Q: The target is the IS4 family transposase from Thiorhodococcus drewsii.

Target sequence: MQWAVSVPSPSRSVCSQGGDYVLGLKGNQSTLQEPVEDFFTTAVAGQFAGVAHAYTEETDKDHGRLEIRRYWIMEDLRTLPNAARWAGLRSIGMVERTCWQDGVQSVEQRDFIASIGADAQRFATAVRGTGA

Starting minibinder: NGFLLEMRMFLRKFKKALEEDPEIDPKPAKRFRKFLGYFEEKLDKVEEEEENGEDEEELEEDLEEAMILFYLMQPFYQMFKAQKEERQRRRQQ

A model of the two together, with the target as the first chain:
Amino acid sequence: MQWAVSVPSPSRSVCSQGGDYVLGLKGNQSTLQEPVEDFFTTAVAGQFAGVAHAYTEETDKDHGRLEIRRYWIMEDLRTLPNAARWAGLRSIGMVERTCWQDGVQSVEQRDFIASIGADAQRFATAVRGTGA
Amino acid sequence: NGFLLEMRMFLRKFKKALEEDPEIDPKPAKRFRKFLGYFEEKLDKVEEEEENGEDEEELEEDLEEAMILFYLMQPFYQMFKAQKEERQRRRQQ
């Protein structure tokens, strides 16, 4: 399984190679960045009511630092004719990183598109492999 | 062709459902409308590119993005419906 990091929207060449991808949207100025970010902001605020998803989280403690990474990934169950095959895209994902250090909290959200199903552990593994 | 028509029909359905829900909370309503704006803008661009006979690669990229937004619109619509149903249940209690 191969991963692509911080690249533009998936292309046909990526889909035709048979490899899976998890692509970050932040910082590449994709027209999808804002819609996907807004989707997850809305979903979190509504506690994902009506949205099938997978979730996992990781906690890391190290000498006065606490970091929590929360992962959400969802896949739309309605299939467009040939859409998944055409684009290879199956899911969108979001990672929320909350860090507490020296009495200071920071929160970062990163949004992704991916060719994998809604498997939170697989998503988390892919994101960790990109250094995110 | 058939994909674009289906996407347009769903877009109209969702826009109409939002207009017919006067009790929706303003924040979710704003986000739903903003998302539909992204999608409509992309569909307009794809249709313009087809009419003008523009670069096939650019058309394919824009169509791919339109399809991604269409996939995303479906769970967005389910969220809207779930939130509406919850408001109706609370009112009946």
């Amino acid at each position: 399984m191969q991963w692509a990091v911080s690249v533009p929207s998936p292309s046909r060449s990526v889909c035709s190679q048979g490899g899976d991808y998890v692509l970050g949207l932040k910082g590449n100025q994709s027209t999808l960045q804002e819609p996907v970010e807004d989707f997850f902001t809305t979903a979190v605020a509504g506690q994902f009511a009506g949205v099938a998803h997978a979730y996992t989280e990781e906690t890391d403690k190290d000498h006065g630092r606490l970091e929590i990474r929360r992962y959400w990934i969802m896949e739309d169950l309605r299939t467009l004719p040939n859409a998944a095959r055409w684009a290879g895209l199956r899911s969108i994902g979001m990672v929320e990183r909350t860090c507490w250090q020296d009495g200071v909290q920071s929160v970062e959200q990163r949004d992704f598109i991916a060719s994998i199903g809604a498997d939170a552990q697989r998503f988390a593994t892919a994101v960790r492999g990109t250094g995110a | 062709n058939g994909f674009l028509l289906e996407m347009r029909m769903f877009l109209r359905k969702f826009k109409k459902a939002l207009e017919e829900d006067p009790e929706i909370d303003p924040k979710p309503a704003k986000r739903f409308r903003k998302f539909l704006g992204y999608f409509e803008e992309k569909l307009d661009k794809v249709e313009e590119e087809e009419e003008n006979g523009e670069d096939e690669e650019e058309l394919e990229e824009d169509l791919e993005e339109a399809m991604i937004l269409f996939y995303l619109m479906q769970p967005f619509y389910q969220m809207f419906k779930a939130q509406k149903e919850e408001r109706q249940r609370r009112r009946q209690q």

A: All structures and changes in binding discussed here are computer predictions, with no laboratory measurement behind them.

Q: Round 1 is N1→D + M79→L in the binder. What happens?

A: Predicted affinity is higher than for the starting design, making this the current lead. Position 1, in a loop, has no lasting contact either way. On helix 3, leucine keeps methionine's contacts with target F39, T42 and A43 but loses V51. It may suit this largely nonpolar patch by being less flexible, though the pose also shifts and neither mutation is tested alone.

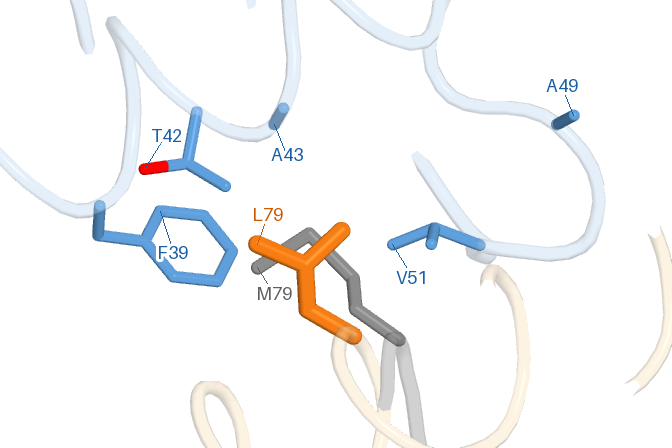
M79→L beside target F39, T42, A43 and V51, with the old side chain gray, the new one orange and target residues blue. In every panel, a dashed line is a polar contact in that particular model; some don't hold up in repeat predictions, and the text doesn't count them.

Q: What does F70→D + F76→V do in round 2?

A: Predicted affinity is about the same, so the lead stays. Both sit on helix 3. F70 only grazes target R78, whereas aspartate forms a salt bridge with it. The smaller valine at 76 keeps target F39 but loses P35. The gain and loss may cancel as the binder shifts.

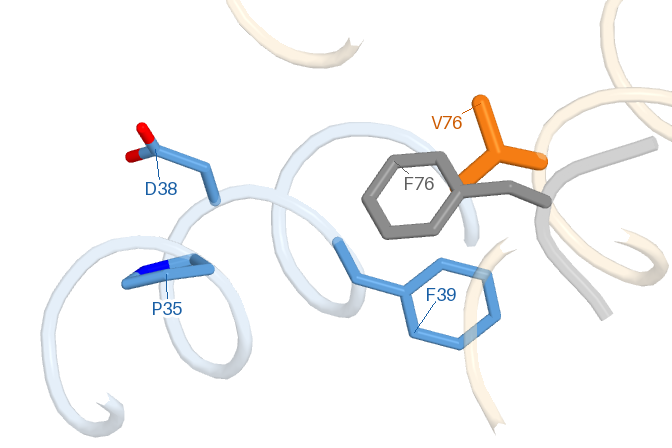
F76→V with target P35, D38 and F39.

Q: And Y38→W + E86→Q in round 3?

A: The pair lowers predicted affinity and is dropped. Binder Y38, on helix 2, hydrogen-bonds to target E34. Tryptophan touches E34 and P35 but lacks the hydroxyl and loses that bond. On helix 3, position 86 loosens its contact with target A49. Either loss could matter.

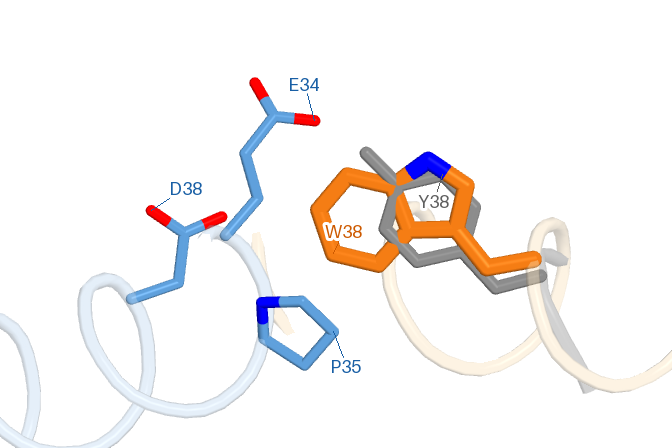
Y38→W with target E34, P35 and D38.

Q: Round 4 brings E6→I + A82→W. How does it fare?

A: Predicted affinity is far lower, and no reliable bound arrangement emerges. Binder E6, on helix 1, has no regular target contact, while A82, on helix 3, lies against G50 in a target loop. Tryptophan may be too bulky for so close an approach, although the helix 1 mutation could contribute.

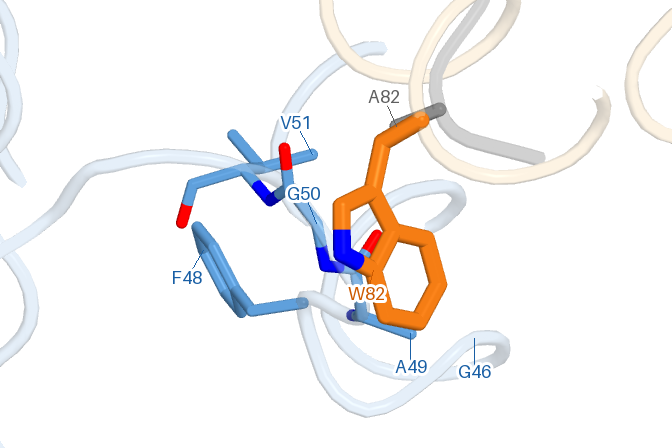
A82→W, laid onto the earlier design's pose, with target G46, F48, A49, G50 and V51.

Q: What about F35→Y + Q74→K in round 5?

A: These give much lower predicted affinity, with the binder's placement uncertain. In the lead, F35 on helix 2 rests against target P35, and Q74 on helix 3 meets target D76 and R78. Tyrosine could bury an unpaired hydroxyl, or lysine could be repelled by R78, but their effects cannot be separated.

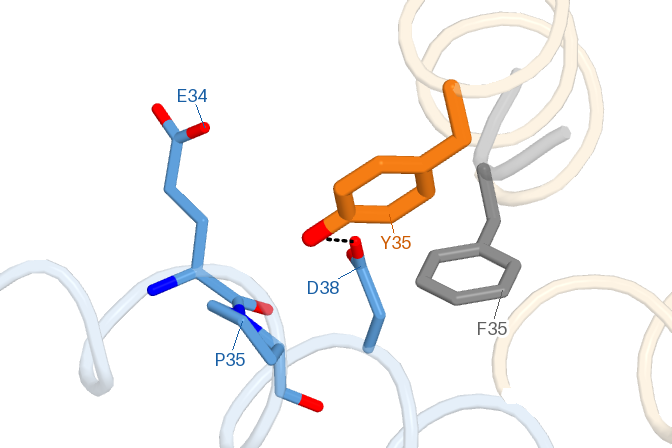
F35→Y with target E34, P35 and D38.

Q: Round 6 has Y71→E alone. What is the result?

A: Predicted affinity falls far below the lead's, and the complex cannot be modelled with confidence. Binder Y71, on helix 3, touches target D76, L80, L89 and R90 and hydrogen-bonds to the backbone of R90 and S91. Glutamate removes the ring and brings negative charge near leucines and an aspartate, which probably explains the drop.

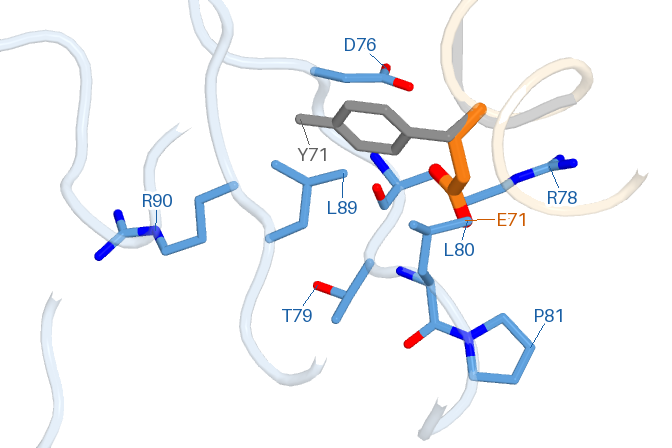
Y71→E, laid onto the earlier design's pose, with target D76, L80, L89 and R90.

Q: How does R31→K compare in round 7?

A: It has lower predicted affinity, so the lead is unchanged. Arginine, on helix 2, contacts target D38 and T41. Lysine forms a salt bridge with D38 but loses T41. Elsewhere, binder E65 loses its hydrogen bond to target T31, and binder P28 and M67 lose contacts. In this pose, those losses seem to outweigh the new bridge.

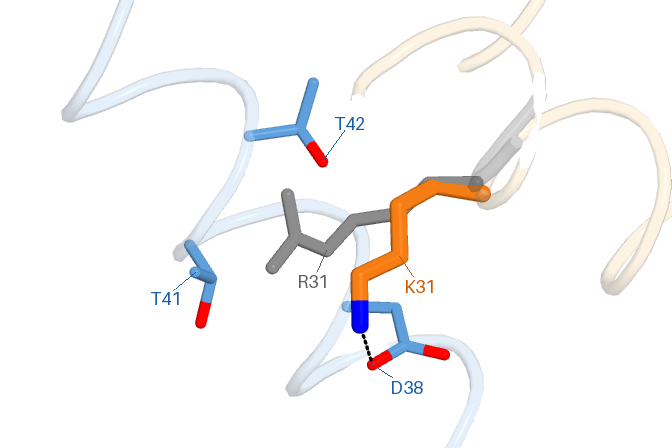
R31→K with target D38, T41 and T42.

Q: What comes of P75→N in round 8?

A: Predicted affinity is higher, and this becomes the current lead. Asparagine keeps proline's contacts with target F39 and M74 and exchanges D76 for V51. Proline lacks the backbone NH a helix needs for hydrogen bonding, so replacing it may relax helix 3. The binder also shifts: its Y38 regains a hydrogen bond to target D38, and its R31 moves to target T42.

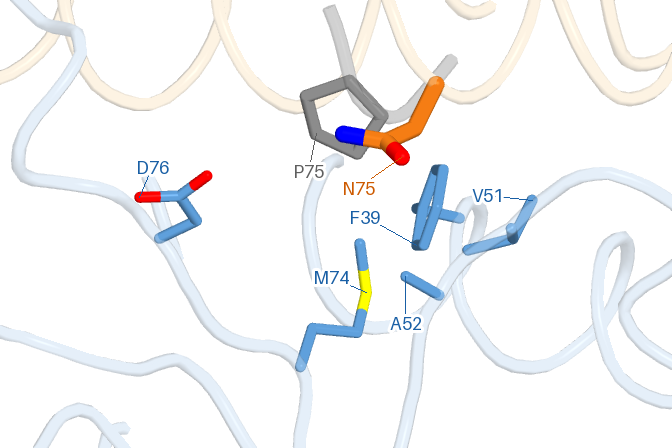
P75→N with target F39, V51, M74 and D76.

Q: Round 9 is E57→H. Does anything change?

A: Predicted affinity holds about level, and the mutation is not kept. Neither side chain at this helix 3 position stays in touch with the target, which probably explains the indifference.

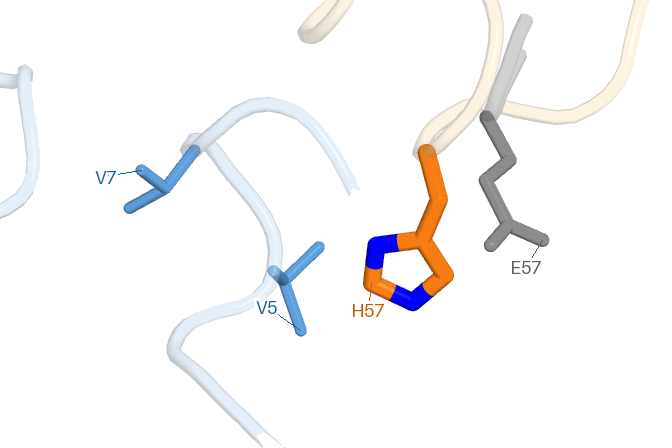
E57→H with target V5 and V7.

Q: And E65→M + L69→E in round 10?

A: Predicted affinity is much lower. Methionine at 65 still meets target L32 but loses the hydrogen bond to T31. One helical turn along, L69 sits against target L32 and P35, whereas glutamate only brushes T31 and P35. The polar and nonpolar side chains have traded places, and each probably suits its surroundings less well.

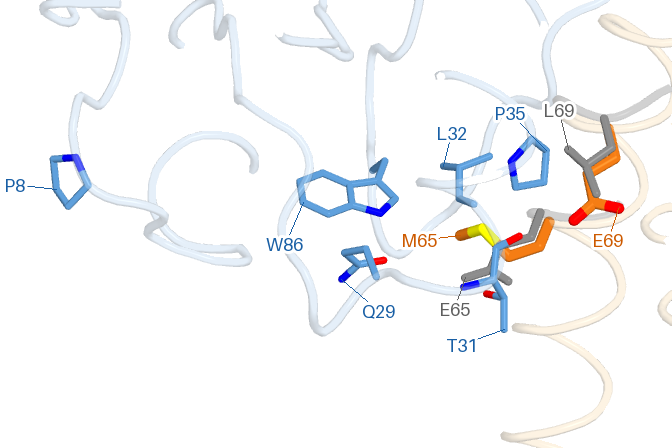
E65→M + L69→E with target T31, L32, P35 and W86.

Q: Where does F32→H + K42→Q leave things in round 11?

A: Predicted affinity comes out lower than the lead's. Both positions are on helix 2, with 32 just reaching target T42 and 42 just reaching target T31, before and after. These contacts do not explain the decline.

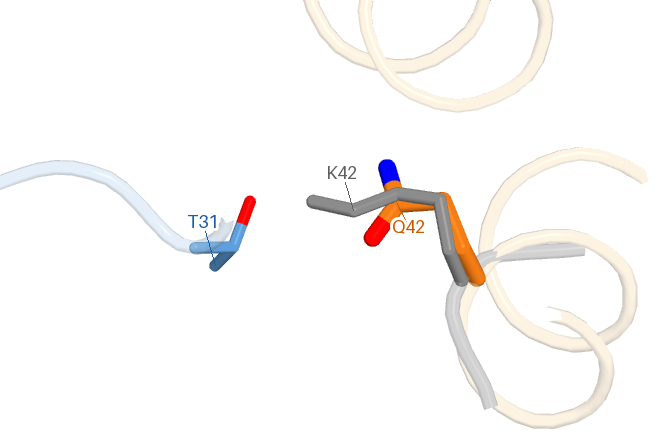
K42→Q with target T31.

Q: Round 12 pairs R31→E + L69→F. What follows?

A: The variant's predicted affinity is lower. Binder R31 contacts target T42, while glutamate puts a negative charge near target D38. Phenylalanine at 69 keeps leucine's contacts with target L32 and P35, though binder M67 loses target W86. Charge repulsion is a plausible cause, but the larger ring may share responsibility.

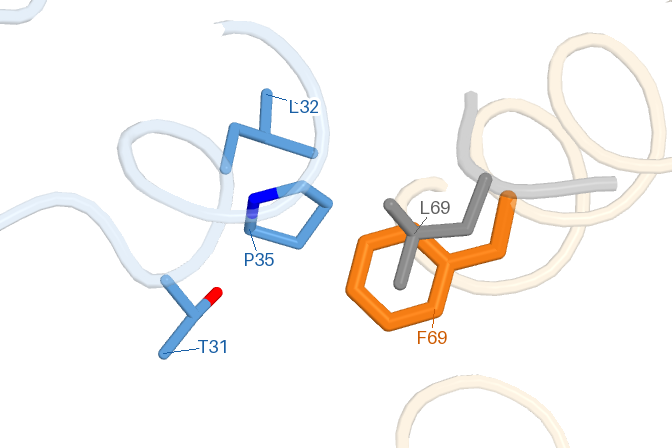
L69→F with target T31, L32 and P35.

Q: What is the effect of E61→Q + L79→E in round 13?

A: Predicted affinity is far lower, with no dependable pose. Binder E61, on helix 3, makes no persistent contact, but L79 now nestles against target T42, G46 and A49. Those residues offer a charge no counterpart, so glutamate there is the likelier cause.

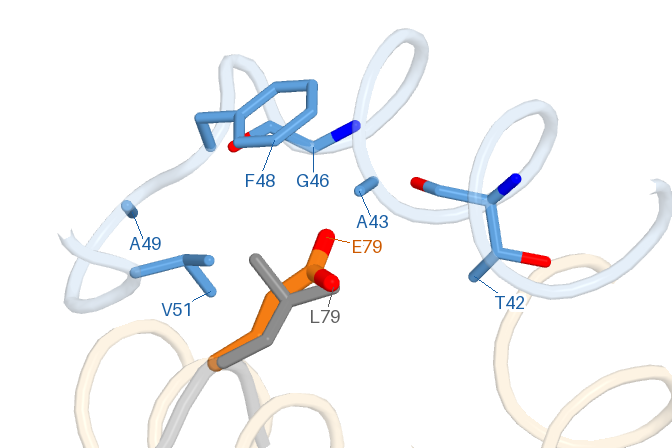
L79→E, laid onto the earlier design's pose, with target T42, A43, G46 and A49.

Q: How about E64→K + L72→M in round 14?

A: Together they leave predicted affinity much lower and the binding mode unresolved. On helix 3, E64 hydrogen-bonds to target S6 and touches W86, while L72 fits against target V36, F39 and I92. Reversing the charge could upset the first site, and flexible methionine may fit the second less snugly than branched leucine.

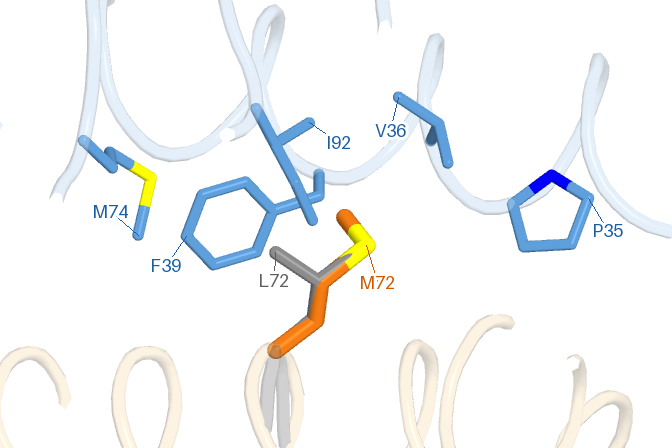
L72→M, laid onto the earlier design's pose, with target V36, F39, M74 and I92.

Q: Round 15 is D62→A. What does it do?

A: There is essentially no change in predicted affinity, and the lead stands. This helix 3 position has no sustained target contact with either residue. Binder Q78 loses touch with target G50, at no evident cost.

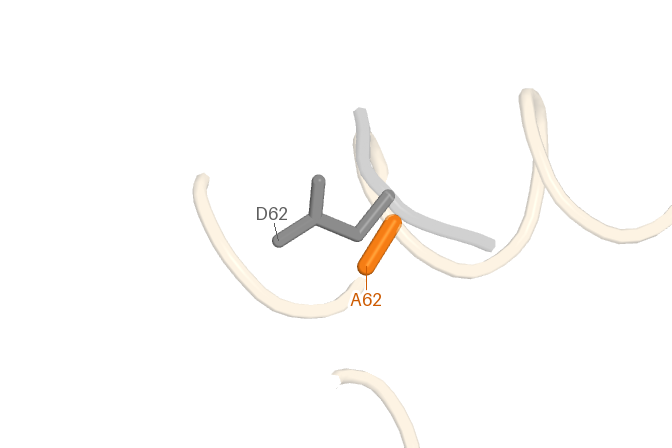
D62→A, with no target residue close enough to be drawn.

Q: And R31→K + E64→M in round 16?

A: Predicted affinity is higher, so both mutations enter the current lead. Lysine keeps arginine's contact with target T42. Methionine gives up target S6 but stays against W86, whose ring should suit a nonpolar neighbor, and binder E60 gains a salt bridge to target R85. R31→K alone lowered predicted affinity in round 7, which makes E64→M the tempting explanation, but that was in a different pose, so the credit stays with the pair.

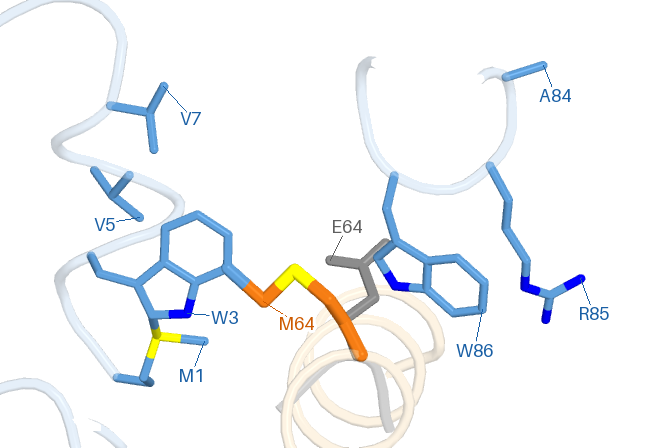
E64→M with target A84, R85 and W86.

Q: Which design is best overall?

A: The round 16 design, whose predicted affinity is far higher than the start's and whose interface is confidently modelled. It carries N1→D + R31→K + E64→M + P75→N + M79→L.

Final sequence: DGFLLEMRMFLRKFKKALEEDPEIDPKPAKKFRKFLGYFEEKLDKVEEEEENGEDEEELEEDLMEAMILFYLMQNFYQLFKAQKEERQRRRQQ

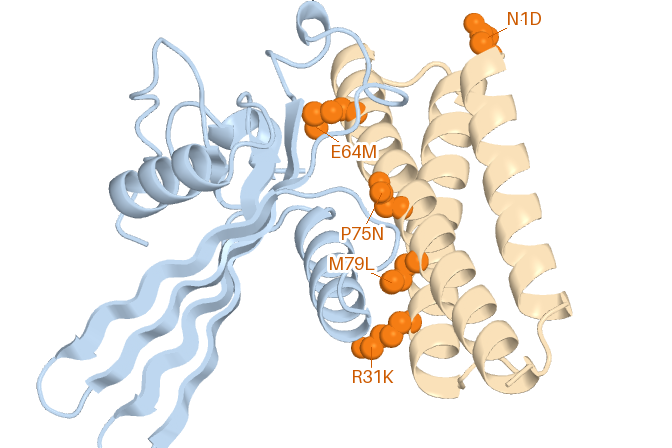
The whole final complex, with the target pale blue, the binder pale orange and side chains that differ from the start as orange spheres.

Q: What does this target want from a binder?

A: The predictions favor a largely nonpolar face on helix 3. Binder I68 and L69 cover target L32, L72 meets V36, F39 and I92, F76 and L79 flank T42, and M64 and M67 lie against W86. Tyrosine at 71 and asparagine in place of proline at 75 have the most direct support, since both positions were changed alone. A small residue at 82 appears to suit the target loop around A49.

Polar partners surround that face. On helix 2, where F35 covers target P35, binder Y38 hydrogen-bonds to target E34 and D38, and binder K34 pairs with D38. Binder E65 and K42 hydrogen-bond to target T31, and binder E60 pairs with target R85. Positions 57 and 62 tolerate the changes tried.

The predictions argue most clearly against glutamate at 71. With less certainty, because these mutations came in pairs, they also disfavor negative charge at 31, 69 or 79, bulk at 82, and losing the hydrogen bonds at 38 and 65.